The target was a rhodanese domain-containing protein from Neopterygii, a group of ray-finned fishes. Its site spanned several helices and loops, mixing charged side chains with small nonpolar patches.

Target sequence: MASTDNVITYDELKALLQKSSSLVIDVRNKEEVEKGAIPGTIHIPVHTVEAELNLDPAAFQAKYGVRKPALDAPDLIFHCQMGRRGGDATTKARGLGFQNARNYAGGYKEWSEKEGK

Starting antibody Fv: VH: QVQLVQSGAEVKKPGASVKVSCKASGYTFTSYDMNWMRQAPGQGLEWMGWILTYSGSATYADKFQGRVTFTLDTSISTAYMELSRLRSDDTAVYYCARATILDGYELDYWGQGTLVTVSS VL: DVVMTQSPLSLPVTLGQPASISCRSSQSLASSNIKSFLHWYLQKPGQSPQLLIYLISKRASGVPDRFSGSGSGTDFTLKISRVEAEDVGVYYCMQSNLFSDTFGQGTKLEIK

A model of the two together, with the target as the first chain:
Amino acid sequence: MASTDNVITYDELKALLQKSSSLVIDVRNKEEVEKGAIPGTIHIPVHTVEAELNLDPAAFQAKYGVRKPALDAPDLIFHCQMGRRGGDATTKARGLGFQNARNYAGGYKEWSEKEGK
Amino acid sequence: QVQLVQSGAEVKKPGASVKVSCKASGYTFTSYDMNWMRQAPGQGLEWMGWILTYSGSATYADKFQGRVTFTLDTSISTAYMELSRLRSDDTAVYYCARATILDGYELDYWGQGTLVTVSS
Amino acid sequence: DVVMTQSPLSLPVTLGQPASISCRSSQSLASSNIKSFLHWYLQKPGQSPQLLIYLISKRASGVPDRFSGSGSGTDFTLKISRVEAEDVGVYYCMQSNLFSDTFGQGTKLEIK
């Protein structure tokens, strides 16, 4: 069951994107990401999130160019277009032990609107 | 053109299960999520839940939690709704409708409906 | 869950006259906690529901401009500037958010 304590706002995401320790994962499909993405995010389609988060740290880093997050990582964020797929990904990540995973529920729709796109 | 074609009417006894299919055509199946609604005779629309077609993850309205299951067969662009332990007050027309994922989750195309009658 | 309440539930209208349907939500749809979206559907007699208005005020494809939607917060309105015979049916508002879709009870519009 999704709840609001694992949801972050536009302002919170904007602050987190400036931190080198944050990891923000766009879970949209390839076509959506090709049309525009939040700068500083990596792309893991929602249907593969569980498998990709189960990769060994070395394999994850080789594939995505960033360190695989620790299970207690405080700034692991998922997002999609409008929140539902991001919530699904967040739930899956928490089920794997990523206890602080959160959902940017406003998604790329809100981000692009506020950024003037 | 976009179509959602549902399976035919069903007559069931109390305690049985029913599985309704919804075959999509005219668009990329995984680019829209699938919602299920029902409408008892003379009553309003009732949301039952959705299934995210890209991930296969389902969300169920509280009223149906534990009795309903949504599944997909993406190879034939088909969504399924199975409702178990049927009661007479489950008699209704059941609808699938696709939800946009790029706007506001509006239900822009609906299936023709499937009448499920539950009687002893 | 967000509860949607429509009024009136029955709306007899003279052909060519305006009609107005109200939809009220149990909590603000503009809340920053949970983003919620508001849509309207029409179910003509013997037919499946069809999308009429989405995102409060945007008309779906093929919907005549005599239909308009407005509102904010908890109060939303669907207006028909001049009712025609083909407008007969049941109108539903629906909110959609991260957790659920919820319908109003429906407003039956009929020609008197």

All structures and changes in binding described here came from computer prediction, and none was measured experimentally. Binder residues carry H: (heavy chain) or L: (light chain), target residues have no prefix, and numbering is sequential along each chain.

In the starting model, CDR-H2 lay against Val46, His47 and Asp88, CDR-H3 covered the loop from Gln81 to Gly83, and the light chain reached the target's N-terminus. Both chains met at Arg84. Each design was made from, and compared with, the best one so far, called the template.

## Design 1: L:Leu98 to Pro

Mutating L:Leu98 to Pro in CDR-L3 was predicted to leave binding about the same. Leucine had rested against Gly83 and Arg84, while proline reached only Gly83, suggesting that this particular contact with Arg84 was dispensable. The starting design remained the template.

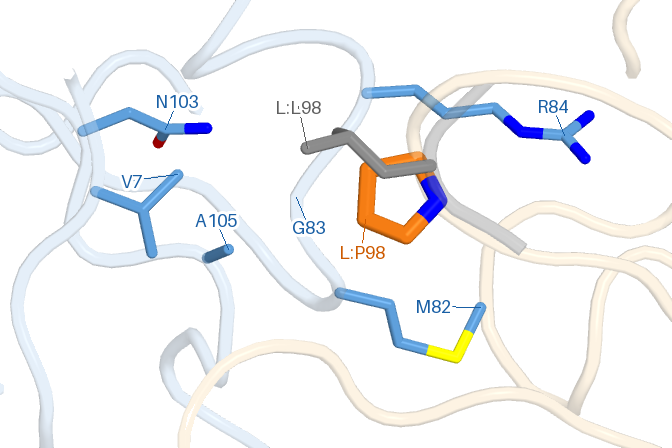
L:Leu98 to Pro beside Met82, Gly83 and Arg84, with the old side chain in gray, the new one in orange and target residues in blue. The close-ups each come from a single predicted structure, whose polar contacts are dashed; only those that persist from model to model count as bonds in the text.

## Design 2: L:Leu98 to Val

L:Leu98 to Val was predicted to weaken binding greatly. The variant could not be placed reliably on the target, so the fate of the Gly83 and Arg84 contacts was unknown. Since proline had been tolerated, smaller size alone was an unlikely cause; valine's branching next to the backbone may have suited the loop poorly. Leucine stayed.

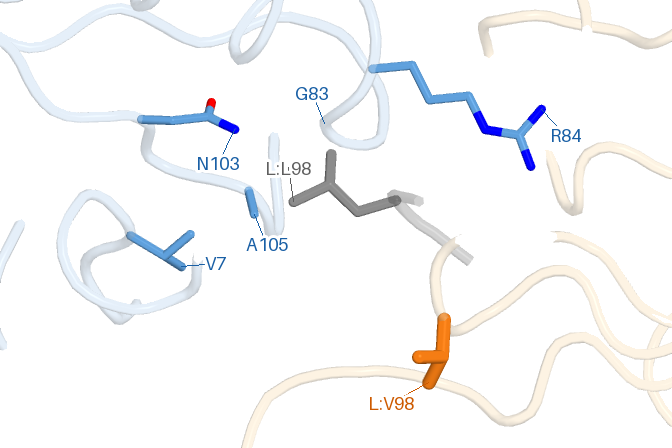
L:Leu98 to Val, laid onto the template's pose, near Val7, Gly83 and Arg84.

## Design 3: L:Asn33 to Thr

In CDR-L1, L:Asn33 to Thr was computed to be favorable. Asparagine had only grazed Val7, whereas threonine settled against it. Threonine's methyl group probably made a better partner for this nonpolar side chain than an amide did. This design became the template.

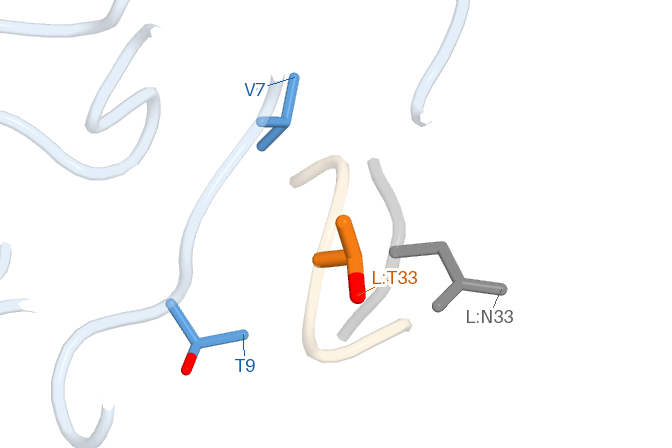
L:Asn33 to Thr next to Val7 and Thr9.

## Design 4: L:Asp101 to Gly

The mutation of L:Asp101 to Gly in CDR-L3 was predicted to diminish binding sharply. Aspartate had formed a salt bridge with Arg84, and with glycine no dependable model of the complex emerged. Losing the charge partner of that arginine was the likeliest cause, though extra loop flexibility may have contributed. The mutation was dropped.

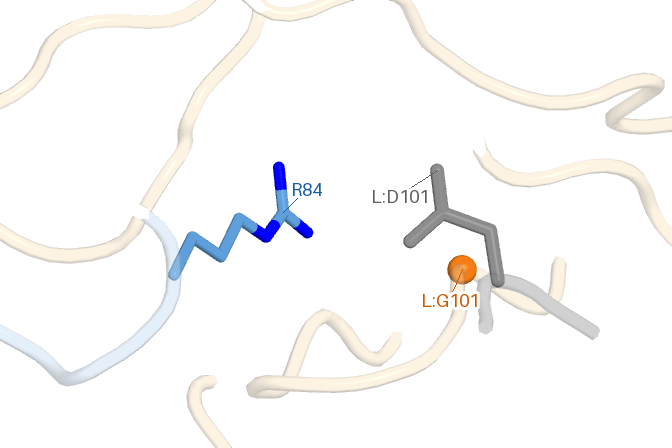
L:Asp101 to Gly, shown with Arg84.

## Design 5: H:Tyr54 to Glu

Changing H:Tyr54 to Glu in CDR-H2 was predicted to strengthen binding. The tyrosine had spread over Asn29, Pro45, Val46 and His47. Glutamate kept only the Val46 contact but added a salt bridge with Arg85, which apparently outweighed both the lost packing and the nearby negative charge of Glu32. The mutation was carried forward.

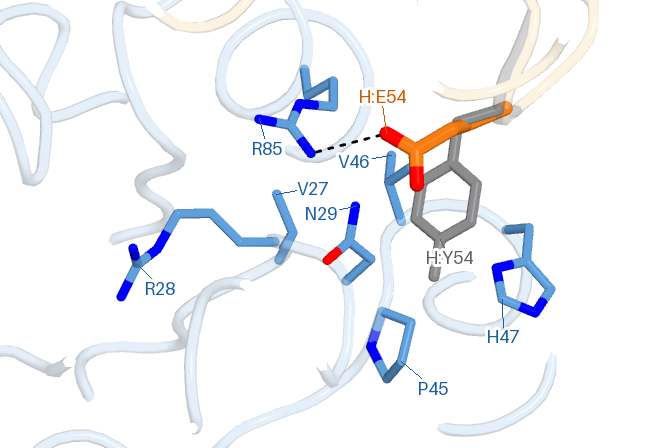
H:Tyr54 to Glu among Asn29, Pro45, Val46, His47 and Arg85.

## Design 6: H:Thr100 to Asp

H:Thr100 to Asp, in CDR-H3, was superior by the score and joined the template. Both residues merely brushed Met82, so direct contacts did not explain the gain. Elsewhere, H:Leu102 gained a backbone hydrogen bond to Gln81, while L:Lys35 lost a salt bridge with Glu110. Aspartate may have acted indirectly, by adjusting how the loop sat.

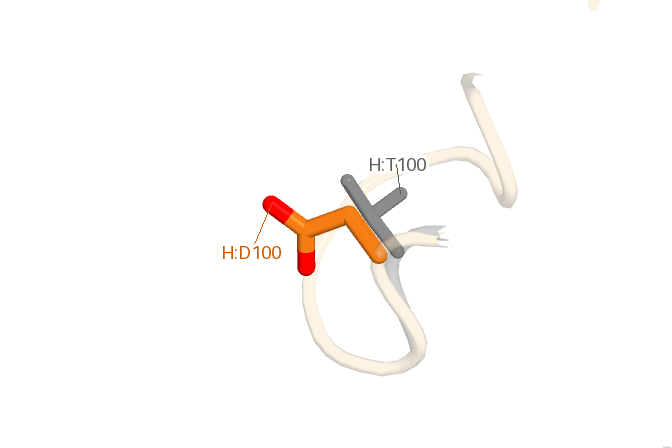
H:Thr100 to Asp, with no target residue close enough to be drawn.

## Design 7: H:Glu54 to Tyr

Reverting H:Glu54 to Tyr was computed to be unfavorable. The ring again covered Asn29, Pro45, Val46 and His47, and also hydrogen-bonded to His47, but the salt bridge with Arg85 was gone. As in design 5, charge pairing seemed to be worth more here than broad coverage. The template kept glutamate.

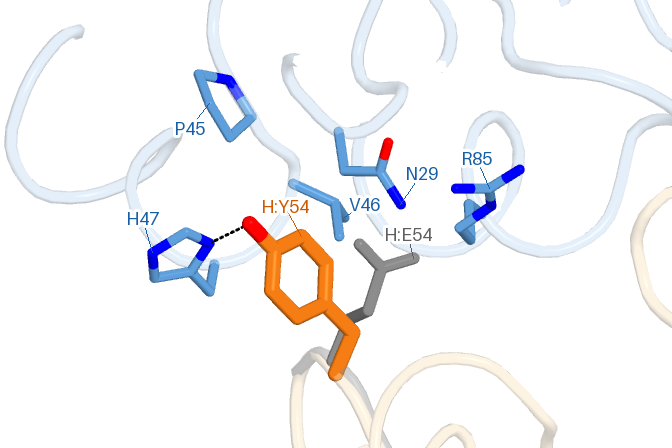
H:Glu54 to Tyr beside Asn29, Pro45, Val46, His47 and Arg85.

## Design 8: L:Leu98 to Pro

On the current template, L:Leu98 to Pro was predicted to boost binding. Locally it repeated design 1, keeping the contact with Gly83 and giving up the one with Arg84. This time, however, the heavy chain made new contacts: H:Leu52 leaned on Arg85, H:Glu54 hydrogen-bonded to His47, and H:Asp103 formed a salt bridge with Lys109. Proline's constrained backbone may have helped seat the Fv once the intervening mutations were present. This design became the template.

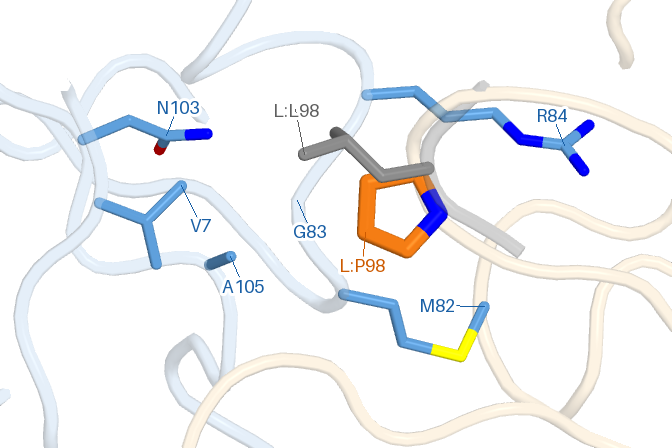
L:Leu98 to Pro near Val7, Met82, Gly83 and Arg84.

## Design 9: H:Leu52 to Arg

The design with H:Leu52 to Arg in CDR-H2 was far inferior by the score. Leucine had lain against Arg84, Arg85 and Asp88, while the arginine variant had no trustworthy placement. Although Asp88 offered a possible partner, a long, positive side chain beside two target arginines probably brought repulsion and crowding. Leucine was retained.

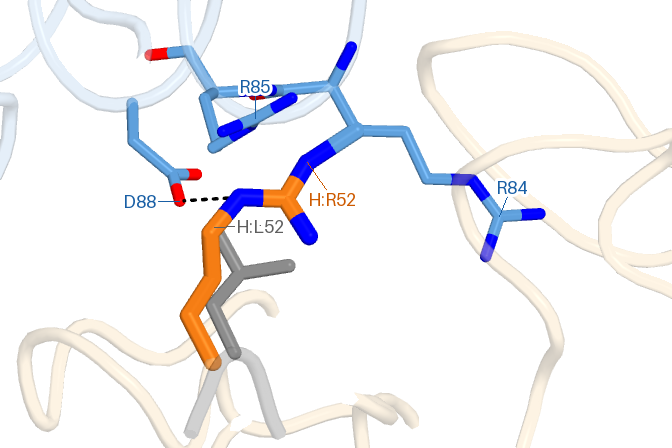
H:Leu52 to Arg, shown with Arg84, Arg85 and Asp88.

## Design 10: H:Ile101 to Leu

H:Ile101 to Leu in CDR-H3 was computed to be highly unfavorable. Both isomers only skimmed Gln81, Met82 and Arg85, so their own contacts did not account for the drop. The neighboring H:Leu102 lost its contact with Glu32, hinting that isoleucine's shape helped to position the loop. The template was unchanged.

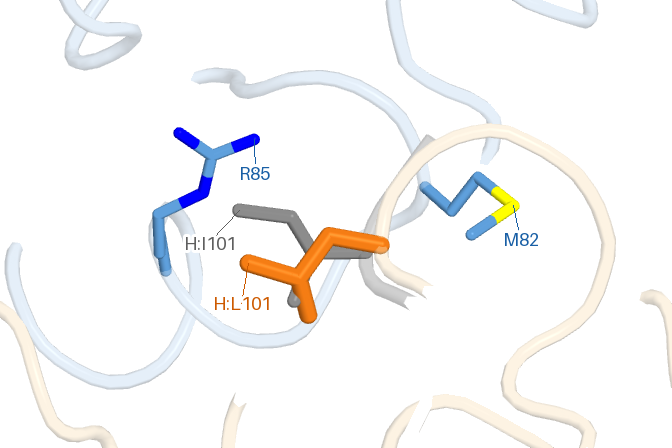
H:Ile101 to Leu near Met82 and Arg85.

## Design 11: H:Tyr105 to Phe

Mutating H:Tyr105 to Phe in CDR-H3 was predicted to weaken binding substantially. The ring still lay against Met82 and Arg84, but without the hydroxyl it made no hydrogen bonds to their backbone. The bond between H:Glu54 and His47 also disappeared. The hydroxyl thus appeared to anchor the loop in a way that packing alone could not, and tyrosine stayed.

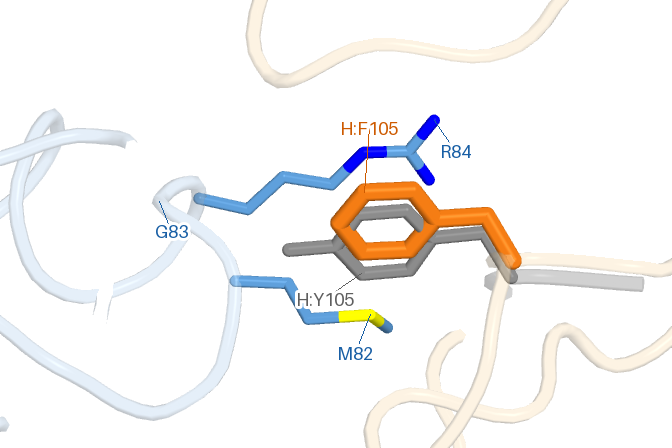
H:Tyr105 to Phe beside Met82, Gly83 and Arg84.

## Design 12: H:Ile101 to Gly

H:Ile101 to Gly was predicted to diminish binding markedly and was discarded. Isoleucine's light contacts gave way to no consistent contact, and the surroundings rearranged. H:Glu54 left Val46 and His47 to hydrogen-bond with Asn29, H:Leu102 traded Glu32 for Arg85, and H:Asp103 came against Cys80. Together with design 10, this suggested that isoleucine supported a loop shape that neither leucine nor glycine could maintain.

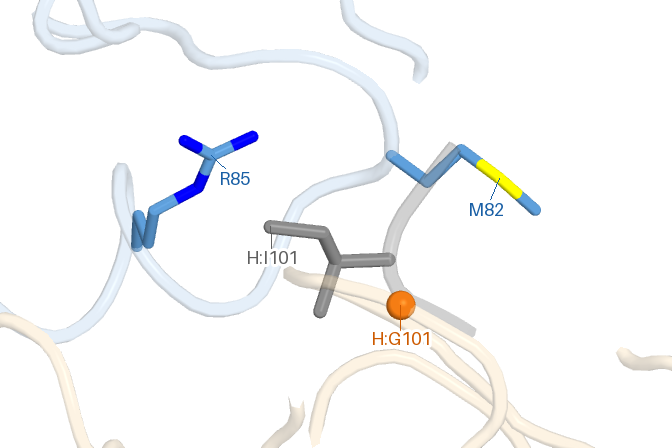
H:Ile101 to Gly, shown with Met82 and Arg85.

## Design 13: L:Asn97 to Tyr

In CDR-L3, L:Asn97 to Tyr proved much inferior by the score. The backbone hydrogen bond to Arg84 survived, so the direct contact offered no explanation. L:Thr33 did lose its hold on Val7, and the bulky ring may have disturbed the adjacent CDR-L1. Asparagine was kept.

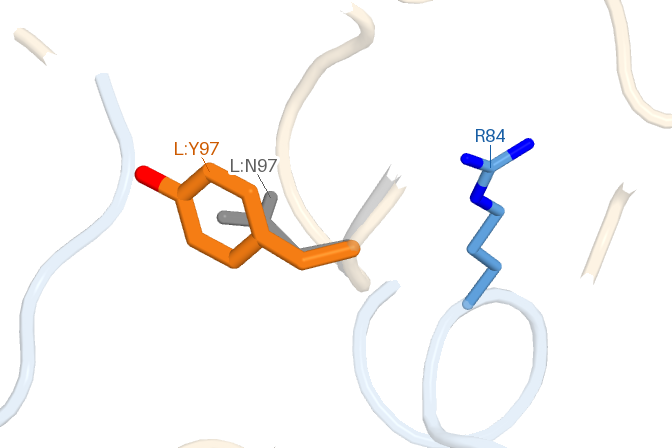
L:Asn97 to Tyr next to Arg84.

## Design 14: H:Asn35 to Ala

H:Asn35 to Ala in CDR-H1 was computed to be roughly neutral. Asparagine had made only glancing contact with Arg84, and alanine had no lasting contact with the target, so the amide seemed to contribute little. The mutation was not carried forward.

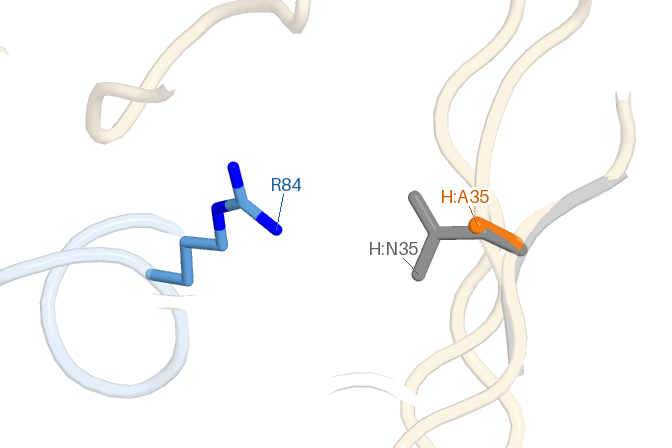
H:Asn35 to Ala, shown with Arg84.

## Design 15: H:Tyr105 to Glu

Changing H:Tyr105 to Glu was predicted to weaken binding. Glutamate stayed against Met82 and Arg84 and formed a salt bridge with the latter, but tyrosine's hydrogen bonds to the target backbone were lost, as was the bond from H:Leu102 to Gln81. The penalty was smaller than with phenylalanine, perhaps because the charge pair partly compensated. The template kept tyrosine.

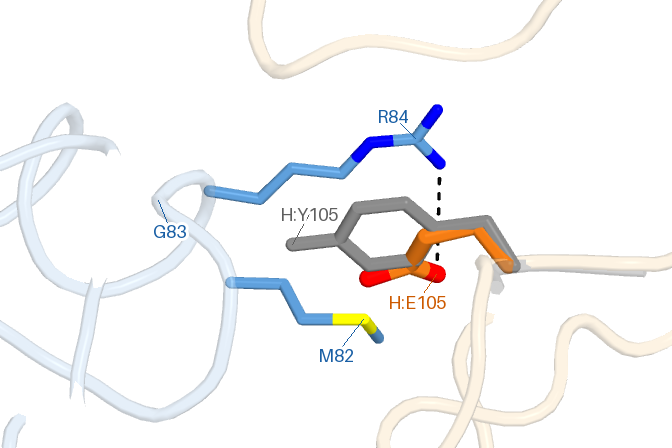
H:Tyr105 to Glu beside Met82, Gly83 and Arg84.

## The final design and what the target favored

Design 8 was the best overall and was far superior to the start by the score. It combined L:Asn33 to Thr, H:Tyr54 to Glu, H:Thr100 to Asp and L:Leu98 to Pro, and its interface was predicted with confidence.

Final Fv: VH: QVQLVQSGAEVKKPGASVKVSCKASGYTFTSYDMNWMRQAPGQGLEWMGWILTESGSATYADKFQGRVTFTLDTSISTAYMELSRLRSDDTAVYYCARADILDGYELDYWGQGTLVTVSS VL: DVVMTQSPLSLPVTLGQPASISCRSSQSLASSTIKSFLHWYLQKPGQSPQLLIYLISKRASGVPDRFSGSGSGTDFTLKISRVEAEDVGVYYCMQSNPFSDTFGQGTKLEIK

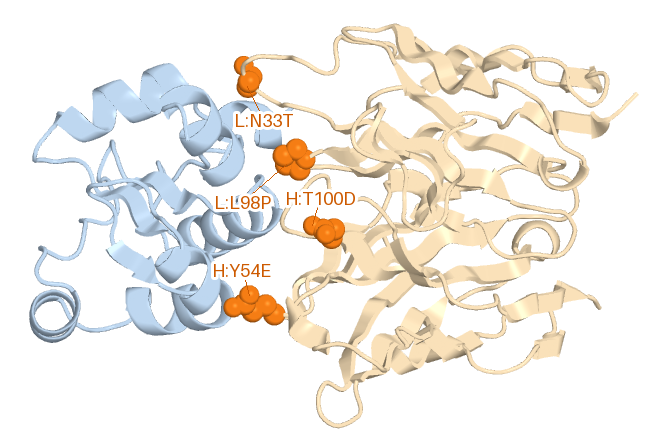
The whole final complex, with the target in pale blue, the binder in pale orange and the side chains that differ from the start as orange spheres.

The predictions favored a binder that surrounded Arg84 with complementary chemistry: an acid at L:101, packing from H:Trp50 and H:Leu52, and a backbone hydrogen bond from L:Asn97. At H:105 they preferred tyrosine, which both packed against Met82 and Arg84 and bonded to their backbone. Other basic residues were also met by acids, Arg85 by H:Glu54 and Lys109 by H:Asp103, while H:Ser55 and H:Ser57 supplied hydrogen bonds to Asp88.

Around this core, the predictions favored threonine at L:33 against Val7, along with residues that seemed to act through loop shape: aspartate at H:100, isoleucine at H:101 and, once the other mutations were present, proline at L:98. They disfavored removing the acid at L:101 or the hydroxyl at H:105, placing arginine at H:52, and trading the salt bridge at H:54 for a tyrosine ring. Valine at L:98, tyrosine at L:97 and leucine or glycine at H:101 all carried large predicted penalties, so even a residue with little side-chain contact was not necessarily free to change.